# Mutating a minibinder against arsenate reductase

The target was arsenate reductase from Imperialibacter.

Target sequence: MIEGGSSEMIFVYNSKRDLDKQALAYISVFSDKIVKLDVQSSVLERSFLVDLSSRLGVGYQDLVDHECEQLKSQEYYLHLSTPKQYIDLIVKHPDYLKTPVLIYGDKAHFISKETDLLQLSFL

Starting minibinder: NSPGNLSLEELEEIIRNADPEDDPRLRQLQEFFREAVDQGNDERRVFVLLMLRKYLRARRRARAAQ

The two are predicted to dock like this:
């Protein structure tokens, strides 16, 4: 659980993606208290993913990056259907998590494009 | 005119001319603006100006709350 009387943010991103790195640079203008979680080098626990789904208000299937070509090339991809399968997939392959995600307060937000940052109320 | 009503033209004047002394966030926005101009990236230039407007509103609210 993220606690504090200050405006701490967690930014979950993929360091191999230009959008994610650029979004991080922009968000960093508004806070020097950003916890940065790079999926290329992080272990994502099941409890974190469950909590993330709740903060985003989406099902576990929506945590998965369905545009990832490596994932789409897997034979098992067509057979994913259960919550456990989606969570297990991301635990095993953190880079299949849909990124970037900004976590702030009790909420989380997908950032699909730079201009999504303009809609964040805490900035 | 309040920061919330500033035109892009007015925001550009501010970002080009402001002295960022003691405001590292304004300095960073100026660097982003300069990079966008150097790249000829008009969409990013406008985006940075809109971020400036958001920042100036937040700064005004923070100063008013003191």
């Amino acid at each position: 659980m993220i606690e504090g009387g200050s405006s701490e943010m967690i930014f979950v991103y993929n360091s191999k993606r230009d959008l994610d790195k650029q979004a991080l640079a922009y968000i960093s203008v508004f806070s020097d208290k950003i916890v940065k979680l790079d999926v290329q080098s992080s272990v994502l626990e099941r409890s974190f993913l469950v909590d993330l789904s709740s903060r985003l208000g989406v099902g576990y299937q929506d945590l998965v990056d369905h545009e990832c070509e490596q994932l789409k090339s897997q034979e098992y991809y067509l057979h994913l259907s259960t919550p456990k399968q989606y969570i297990d997939l991301i635990v095993k392959h953190p880079d299949y998590l849909k990124t970037p995600v900004l976590i702030y307060g009790d909420k989380a937000h997908f950032i699909s494009k730079e201009t999504d940052l303009l809609q964040l109320s805490f900035l | 005119n309040s920061p919330g009503n500033l035109s892009l033209e007015e925001l550009e004047e501010i970002i080009r001319n402001a002295d960022p002394e003691d405001d590292p966030r304004l300095r960073q926005l100026q660097e982003f603006f300069r990079e966008a101009v150097d790249q000829g990236n008009d969409e990013r230039r406008v985006f940075v100006l809109l971020m400036l407007r958001k920042y100036l509103r937040a700064r005004r609210r923070a100063r008013a709350a003191q």

All structures and binding outcomes here are predictions from computed models of the complex, not measurements.

## 1. Asp22Glu

The predicted effect of Asp22Glu on binding was strongly favorable, and this variant became the working design. The mutation lengthened an acidic side chain in a binder loop by one carbon. Neither version made steady contact with the target, so the contacts did not explain the gain.

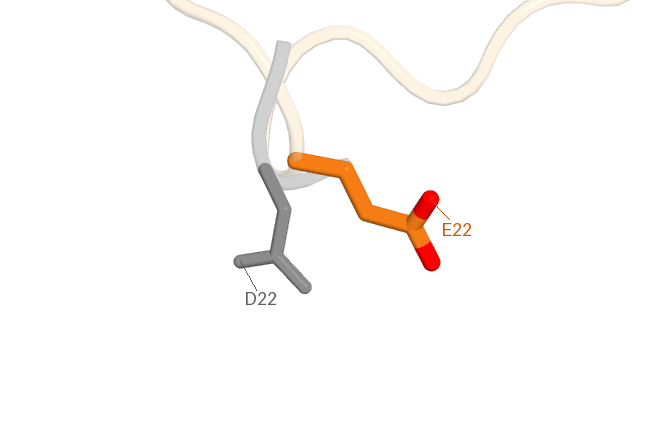
Asp22Glu, with the old side chain gray and the new one orange; target residues, blue in close-ups, are too distant to appear. Throughout, dashed lines are the polar contacts of just the one model drawn; a bond that most other predictions lack is treated as absent in the text.

## 2. Arg25Ile + Arg44Lys + Tyr55Ile

The bottom line on Arg25Ile + Arg44Lys + Tyr55Ile was much poorer predicted binding, with no reliable placement on the target. Arg25, in binder helix 2, had formed a salt bridge with target Asp32 and a hydrogen bond to the Phe30 backbone. In helix 3, Arg44 had paired with target Glu114, and Tyr55 had rested against target Val29 and Phe30. Isoleucine cannot replace arginine's polar contacts, though any of the mutations could have contributed.

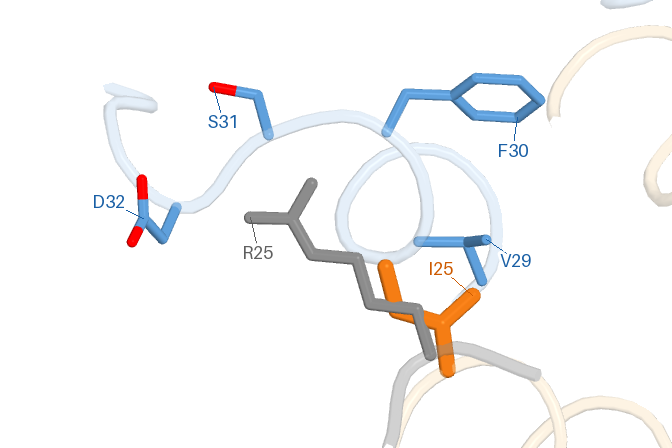
Arg25Ile overlaid on the earlier design's pose, beside target Val29, Phe30, Ser31 and Asp32.

## 3. Leu6Ile + Arg25Gln + Phe47Tyr

For Leu6Ile + Arg25Gln + Phe47Tyr, the prediction was sharply reduced binding, and no convincing complex emerged. Binder loop residue Leu6 had lacked steady contacts, but Phe47 in helix 3 had nestled among target Tyr26, Glu114, Thr115 and Leu118. Tyrosine's added hydroxyl may have been hard to accommodate there, while glutamine removed the charge facing target Asp32.

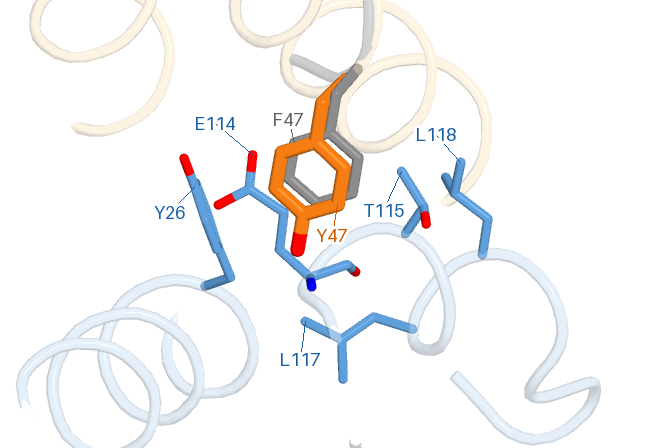
Phe47Tyr overlaid on the earlier design's pose, among target Tyr26, Glu114, Thr115 and Leu118.

## 4. Arg25Gln + Phe47Tyr

Under Arg25Gln + Phe47Tyr, the modeled interface became far weaker. The binder again lacked a dependable pose, this time with Leu6 intact, so the two interface mutations were enough to cause the loss. Their separate effects remained unknown.

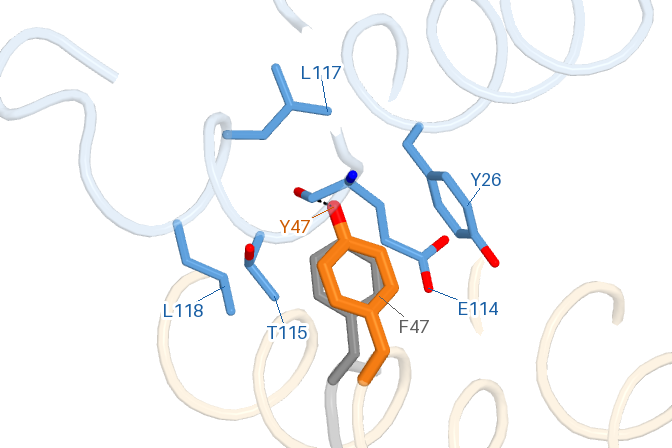
Phe47Tyr with target Tyr26, Glu114, Thr115, Leu117 and Leu118.

## 5. Phe32Tyr + Lys54Glu

Binding computed for Phe32Tyr + Lys54Glu showed a large loss relative to the working design, and the binder's position became uncertain. Phe32 in helix 2 had covered target Ala25 and Tyr26. Lys54 in helix 3 had lain against target Phe30, Leu118 and Leu123 while hydrogen bonding to the Leu118 and Leu120 backbone. Glutamate cannot donate those bonds, a plausible cause, although the new hydroxyl at binder position 32 may also have mattered.

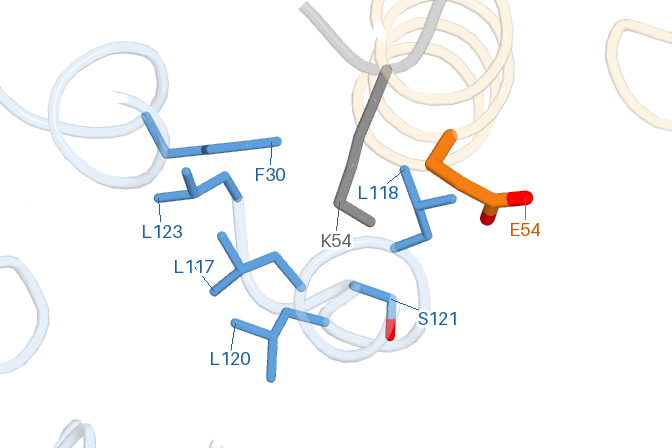
Lys54Glu near target Phe30, Leu118, Leu120 and Leu123.

## 6. Arg25Leu + Met51Ile + Lys54Ile

The expected effect of Arg25Leu + Met51Ile + Lys54Ile on affinity was severely detrimental, leaving no credible bound arrangement. Flexible Met51 in binder helix 3 had fitted against target Phe30 and Leu118, where branched isoleucine might fit less well. The other replacements could not hydrogen bond to the target backbone, and extra hydrophobicity apparently did not compensate.

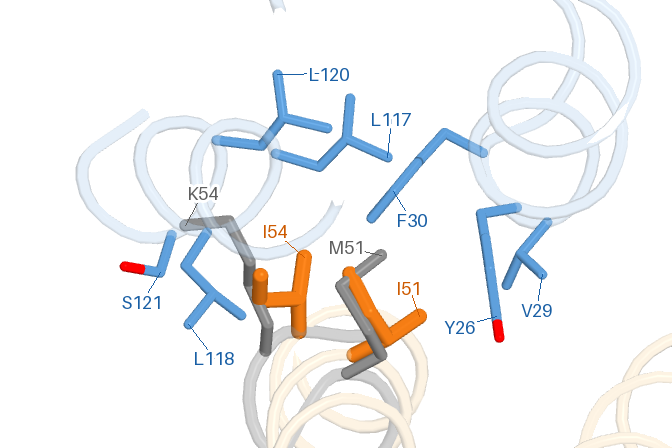
Lys54Ile and Met51Ile near target Tyr26, Phe30, Leu118 and Leu120.

## 7. Arg44Ala

The effect of Arg44Ala on predicted binding was detrimental. Trimming the side chain to a methyl group removed the salt bridge to target Glu114, and binder Arg25 lost its contact with target Ser31. Binder Val48 and Met51 gained packing against target Tyr26, but this seemed a poor trade for the charge pair.

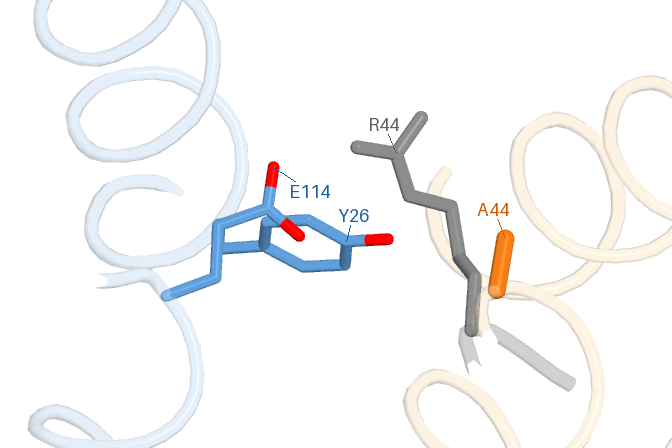
Arg44Ala beside target Tyr26 and Glu114.

## 8. Met51Leu + Lys54Leu

The verdict on Met51Leu + Lys54Leu was poorer modeled binding. Binder Leu51 still touched target Phe30 but exchanged Leu118 for Tyr26. Binder Leu54 stayed against target Phe30 and Leu118, losing Leu123 and the backbone hydrogen bonds, while binder Gln28 slipped off target Val29. Much of the packing survived, making the missing lysine amine a reasonable but unproven suspect.

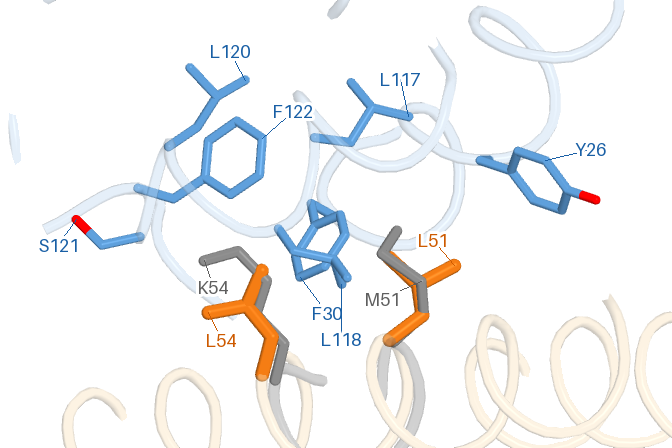
Lys54Leu and Met51Leu with target Tyr26, Phe30, Leu118 and Leu120.

## 9. Leu29Tyr + Arg44Ala

For Leu29Tyr + Arg44Ala, the predicted call was greatly reduced binding, without a trustworthy pose. Arg44Ala alone had done less harm, which implicated Leu29Tyr in the extra damage. Leu29 in binder helix 2 had sat against target Val29, perhaps too snugly to allow an aromatic ring.

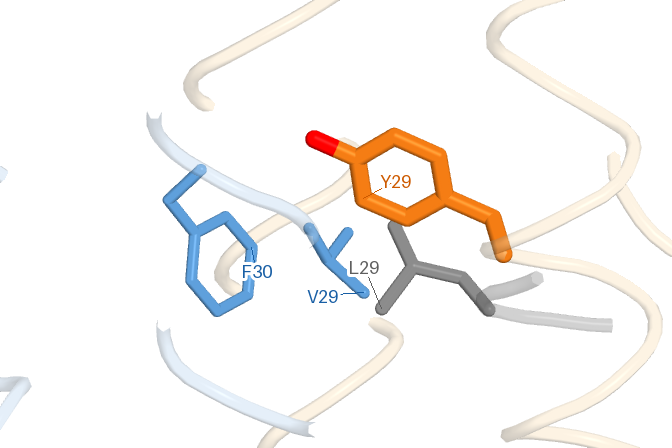
Leu29Tyr beside target Val29 and Phe30.

## 10. Arg44Lys + Met51Lys + Lys54Arg

With Arg44Lys + Met51Lys + Lys54Arg, the interface was predicted to become much weaker, and no clear docking emerged. Binder Lys51 would have brought a charge against hydrophobic target Phe30 and Leu118, probably at a cost. The other swaps preserved charge but altered the reach toward target Glu114 and the backbone around Leu118.

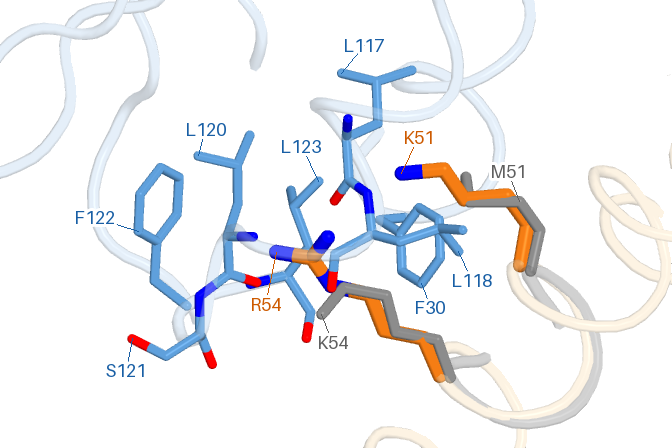
Lys54Arg and Met51Lys overlaid on the earlier design's pose, near target Phe30, Leu118, Leu120 and Leu123.

## 11. Gly4Asp + Val48Ile

Modeled binding for Gly4Asp + Val48Ile showed a gain over the working design, and both mutations were carried forward. Binder loop position 4 had no lasting target contact before or after. In helix 3, Val48 had only grazed target Tyr26, and the larger isoleucine found no steady partner. The contacts left this improvement unexplained.

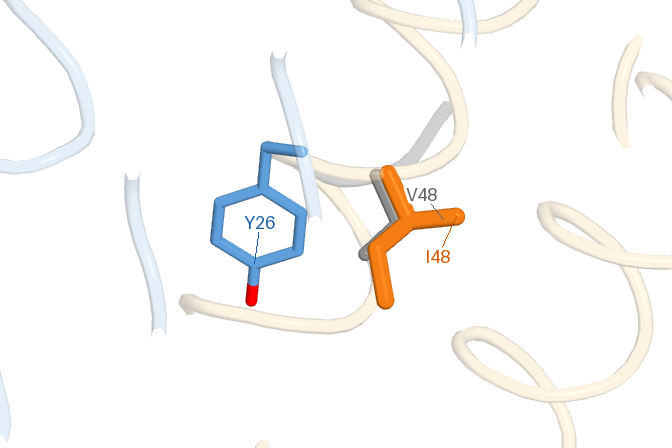
Val48Ile near target Tyr26.

## 12. Pro3Ala + Phe32Pro

For computed affinity, Pro3Ala + Phe32Pro was detrimental. Binder loop position 3 had no steady partner either way. Binder Phe32 had spread across target Ala25, Tyr26 and Val29, whereas proline merely brushed Tyr26 and may have strained helix 2. New packing of binder Leu29 and Ile48 against that tyrosine apparently fell short of replacing the ring.

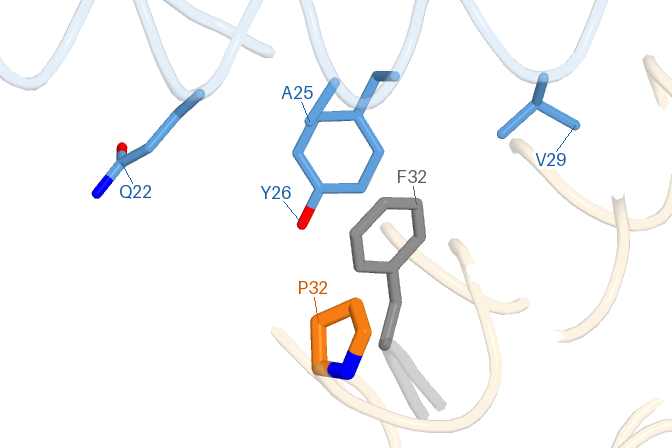
Phe32Pro with target Gln22, Ala25, Tyr26 and Val29.

## 13. Arg25Phe + Arg44His + Phe47Ile

The modeled effect of Arg25Phe + Arg44His + Phe47Ile on binding was highly unfavorable, and the binder could not be placed reliably. Phenylalanine cannot form a salt bridge with target Asp32. Shorter, mostly neutral histidine was probably a poor substitute for Arg44, which by then bonded to target Tyr26 as well as Glu114. Isoleucine also offered less packing surface than binder Phe47.

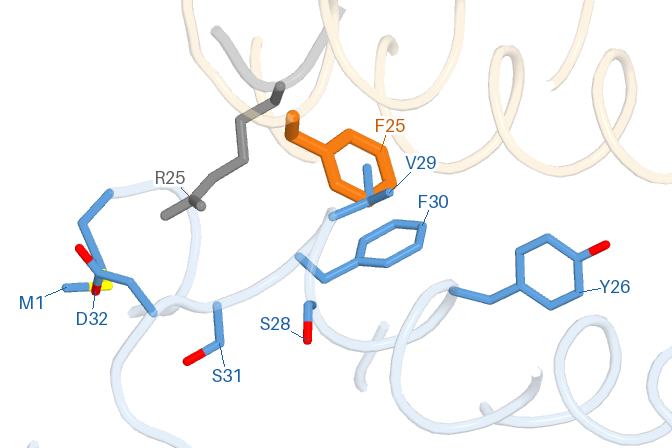
Arg25Phe overlaid on the earlier design's pose, beside target Val29, Phe30, Ser31 and Asp32.

## 14. Gln28Met + Asp38Glu + Ile48Val

The upshot of Gln28Met + Asp38Glu + Ile48Val was roughly unchanged predicted binding, so the working design stayed. In binder helix 2, Met28 packed against target Ser28 and Val29, which glutamine had only skimmed. Binder positions 38 and 48 made no steady contacts in either form. The added packing either mattered little or was offset by the other mutations.

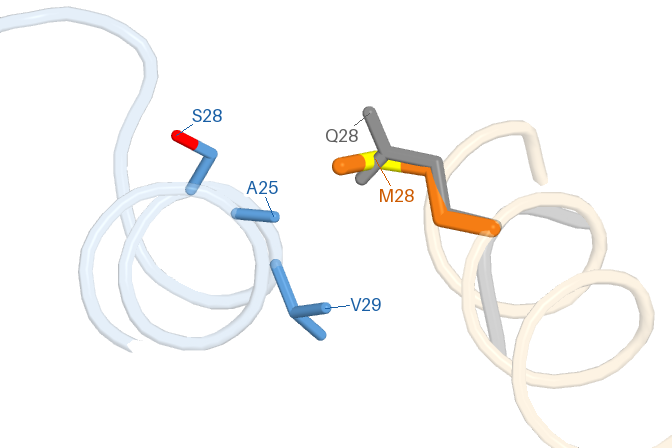
Gln28Met beside target Ala25, Ser28 and Val29.

## 15. Arg25Phe + Ala58Arg

The prediction for Arg25Phe + Ala58Arg was a steep reduction in binding. Binder Phe25 still touched target Val29 but lost the hydrogen bond to its backbone, the Ser31 contact and the Asp32 salt bridge. In helix 3, Ala58 had grazed target Ile2, whereas arginine reached Phe30 and Leu123. The lost polar contacts plausibly outweighed this new packing.

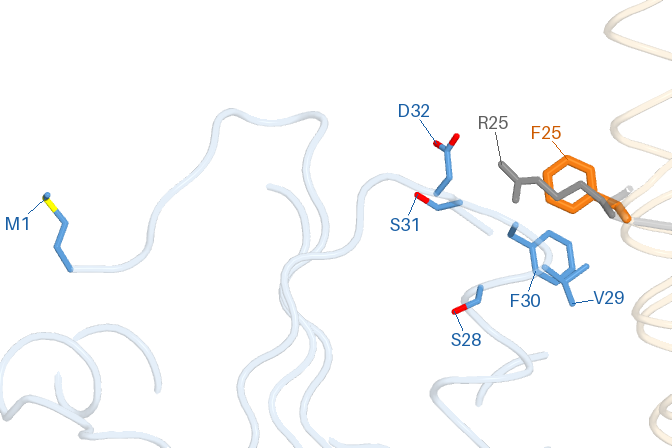
Arg25Phe near target Val29, Phe30, Ser31 and Asp32.

## 16. Met51Tyr + Lys54Leu

Under Met51Tyr + Lys54Leu, the computed interface grew far weaker, with no well-defined pose. Leucine again removed the amine that had bonded to the target backbone. Lys54Leu had still allowed docking alongside Met51Leu, so bulky tyrosine may have crowded target Tyr26, Phe30 and Leu118, although the working design had changed between those variants.

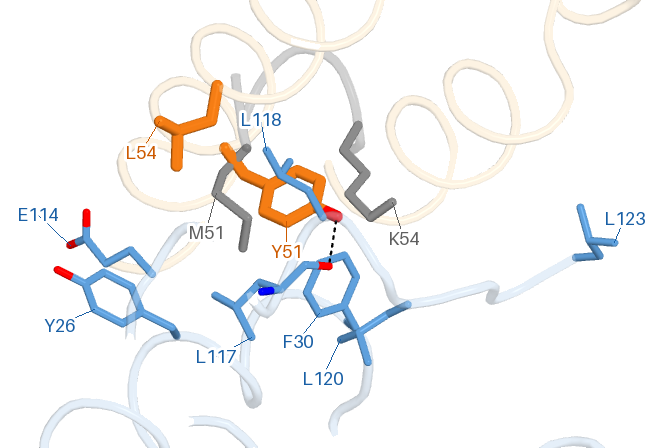
Met51Tyr and Lys54Leu among target Tyr26, Phe30, Leu118 and Leu123.

## 17. Arg25Leu + Ala58Thr + Ala62Thr

Predicted binding for Arg25Leu + Ala58Thr + Ala62Thr fell far below the working design. Binder Leu25 retained only packing against target Val29, and binder Arg44 lost its hydrogen bond to target Tyr26. Both helix 3 alanines had lightly touched target Ile2; Thr58 instead bonded to the target Leu123 backbone, while Thr62 had no steady partner. Once more, losing Arg25's polar contacts was a likely contributor.

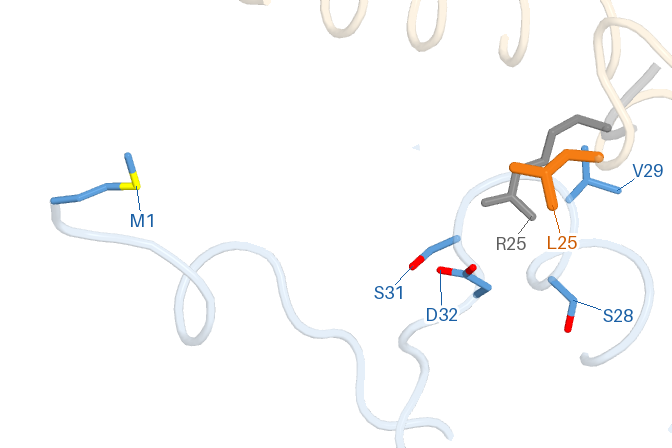
Arg25Leu beside target Ser28, Val29, Ser31 and Asp32.

## 18. Glu9Asp + Leu26Met + Gln28Lys

The expected effect of Glu9Asp + Leu26Met + Gln28Lys on affinity was beneficial, and all three were kept. Binder Lys28 replaced glutamine's glancing contacts with a hydrogen bond to the target Ser28 backbone, and binder Arg25 gained packing against target Ile2. Binder positions 9 (helix 1) and 26 (helix 2) made no steady contacts before or after. The new bond may explain the gain, but Gln28Lys was never tried alone.

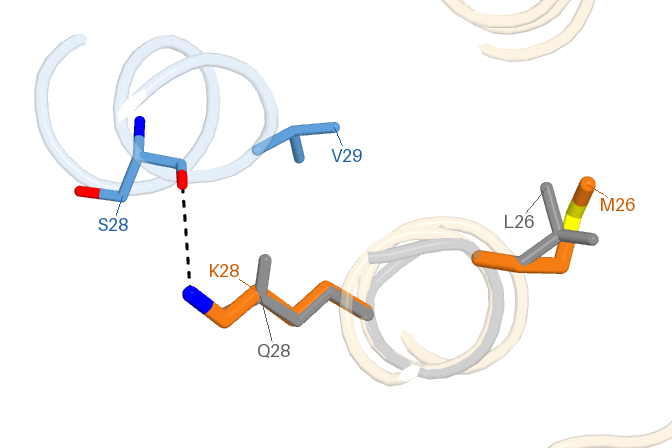
Gln28Lys and Leu26Met with target Ser28 and Val29.

## What this target wants from a binder

The best design carried Gly4Asp + Glu9Asp + Asp22Glu + Leu26Met + Gln28Lys + Val48Ile. It had a confidently modeled interface and far better predicted binding than the start.

Final sequence: NSPDNLSLDELEEIIRNADPEEDPRMRKLQEFFREAVDQGNDERRVFILLMLRKYLRARRRARAAQ

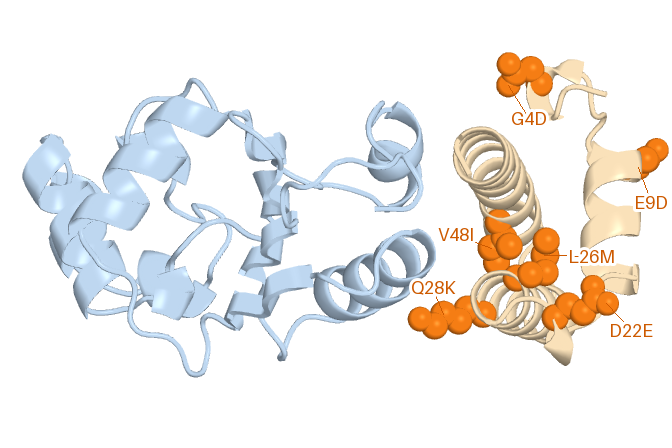
The final complex, with the target pale blue, the binder pale orange and side chains changed from the start as orange spheres.

The predictions favored a hydrophobic center, with binder Leu29, Phe32, Phe47, Leu50, Met51 and Tyr55 covering target Tyr26, Val29, Phe30 and Leu118. Around it, they favored long, positive hydrogen bond donors: Arg25 for target Asp32 and the Val29 and Phe30 backbone, Arg44 for target Glu114 and Tyr26, Lys54 for the target Leu118 and Leu120 backbone, and possibly Lys28 for the target Ser28 backbone. Of these positions, only 44 was mutated alone.

The models argued against replacing Arg25, Arg44 or Lys54, and against introducing charge, proline or additional tyrosines into the center, though most of that evidence came from combined mutations. The favored variants left these residues intact and changed the rim of the interface or positions outside it.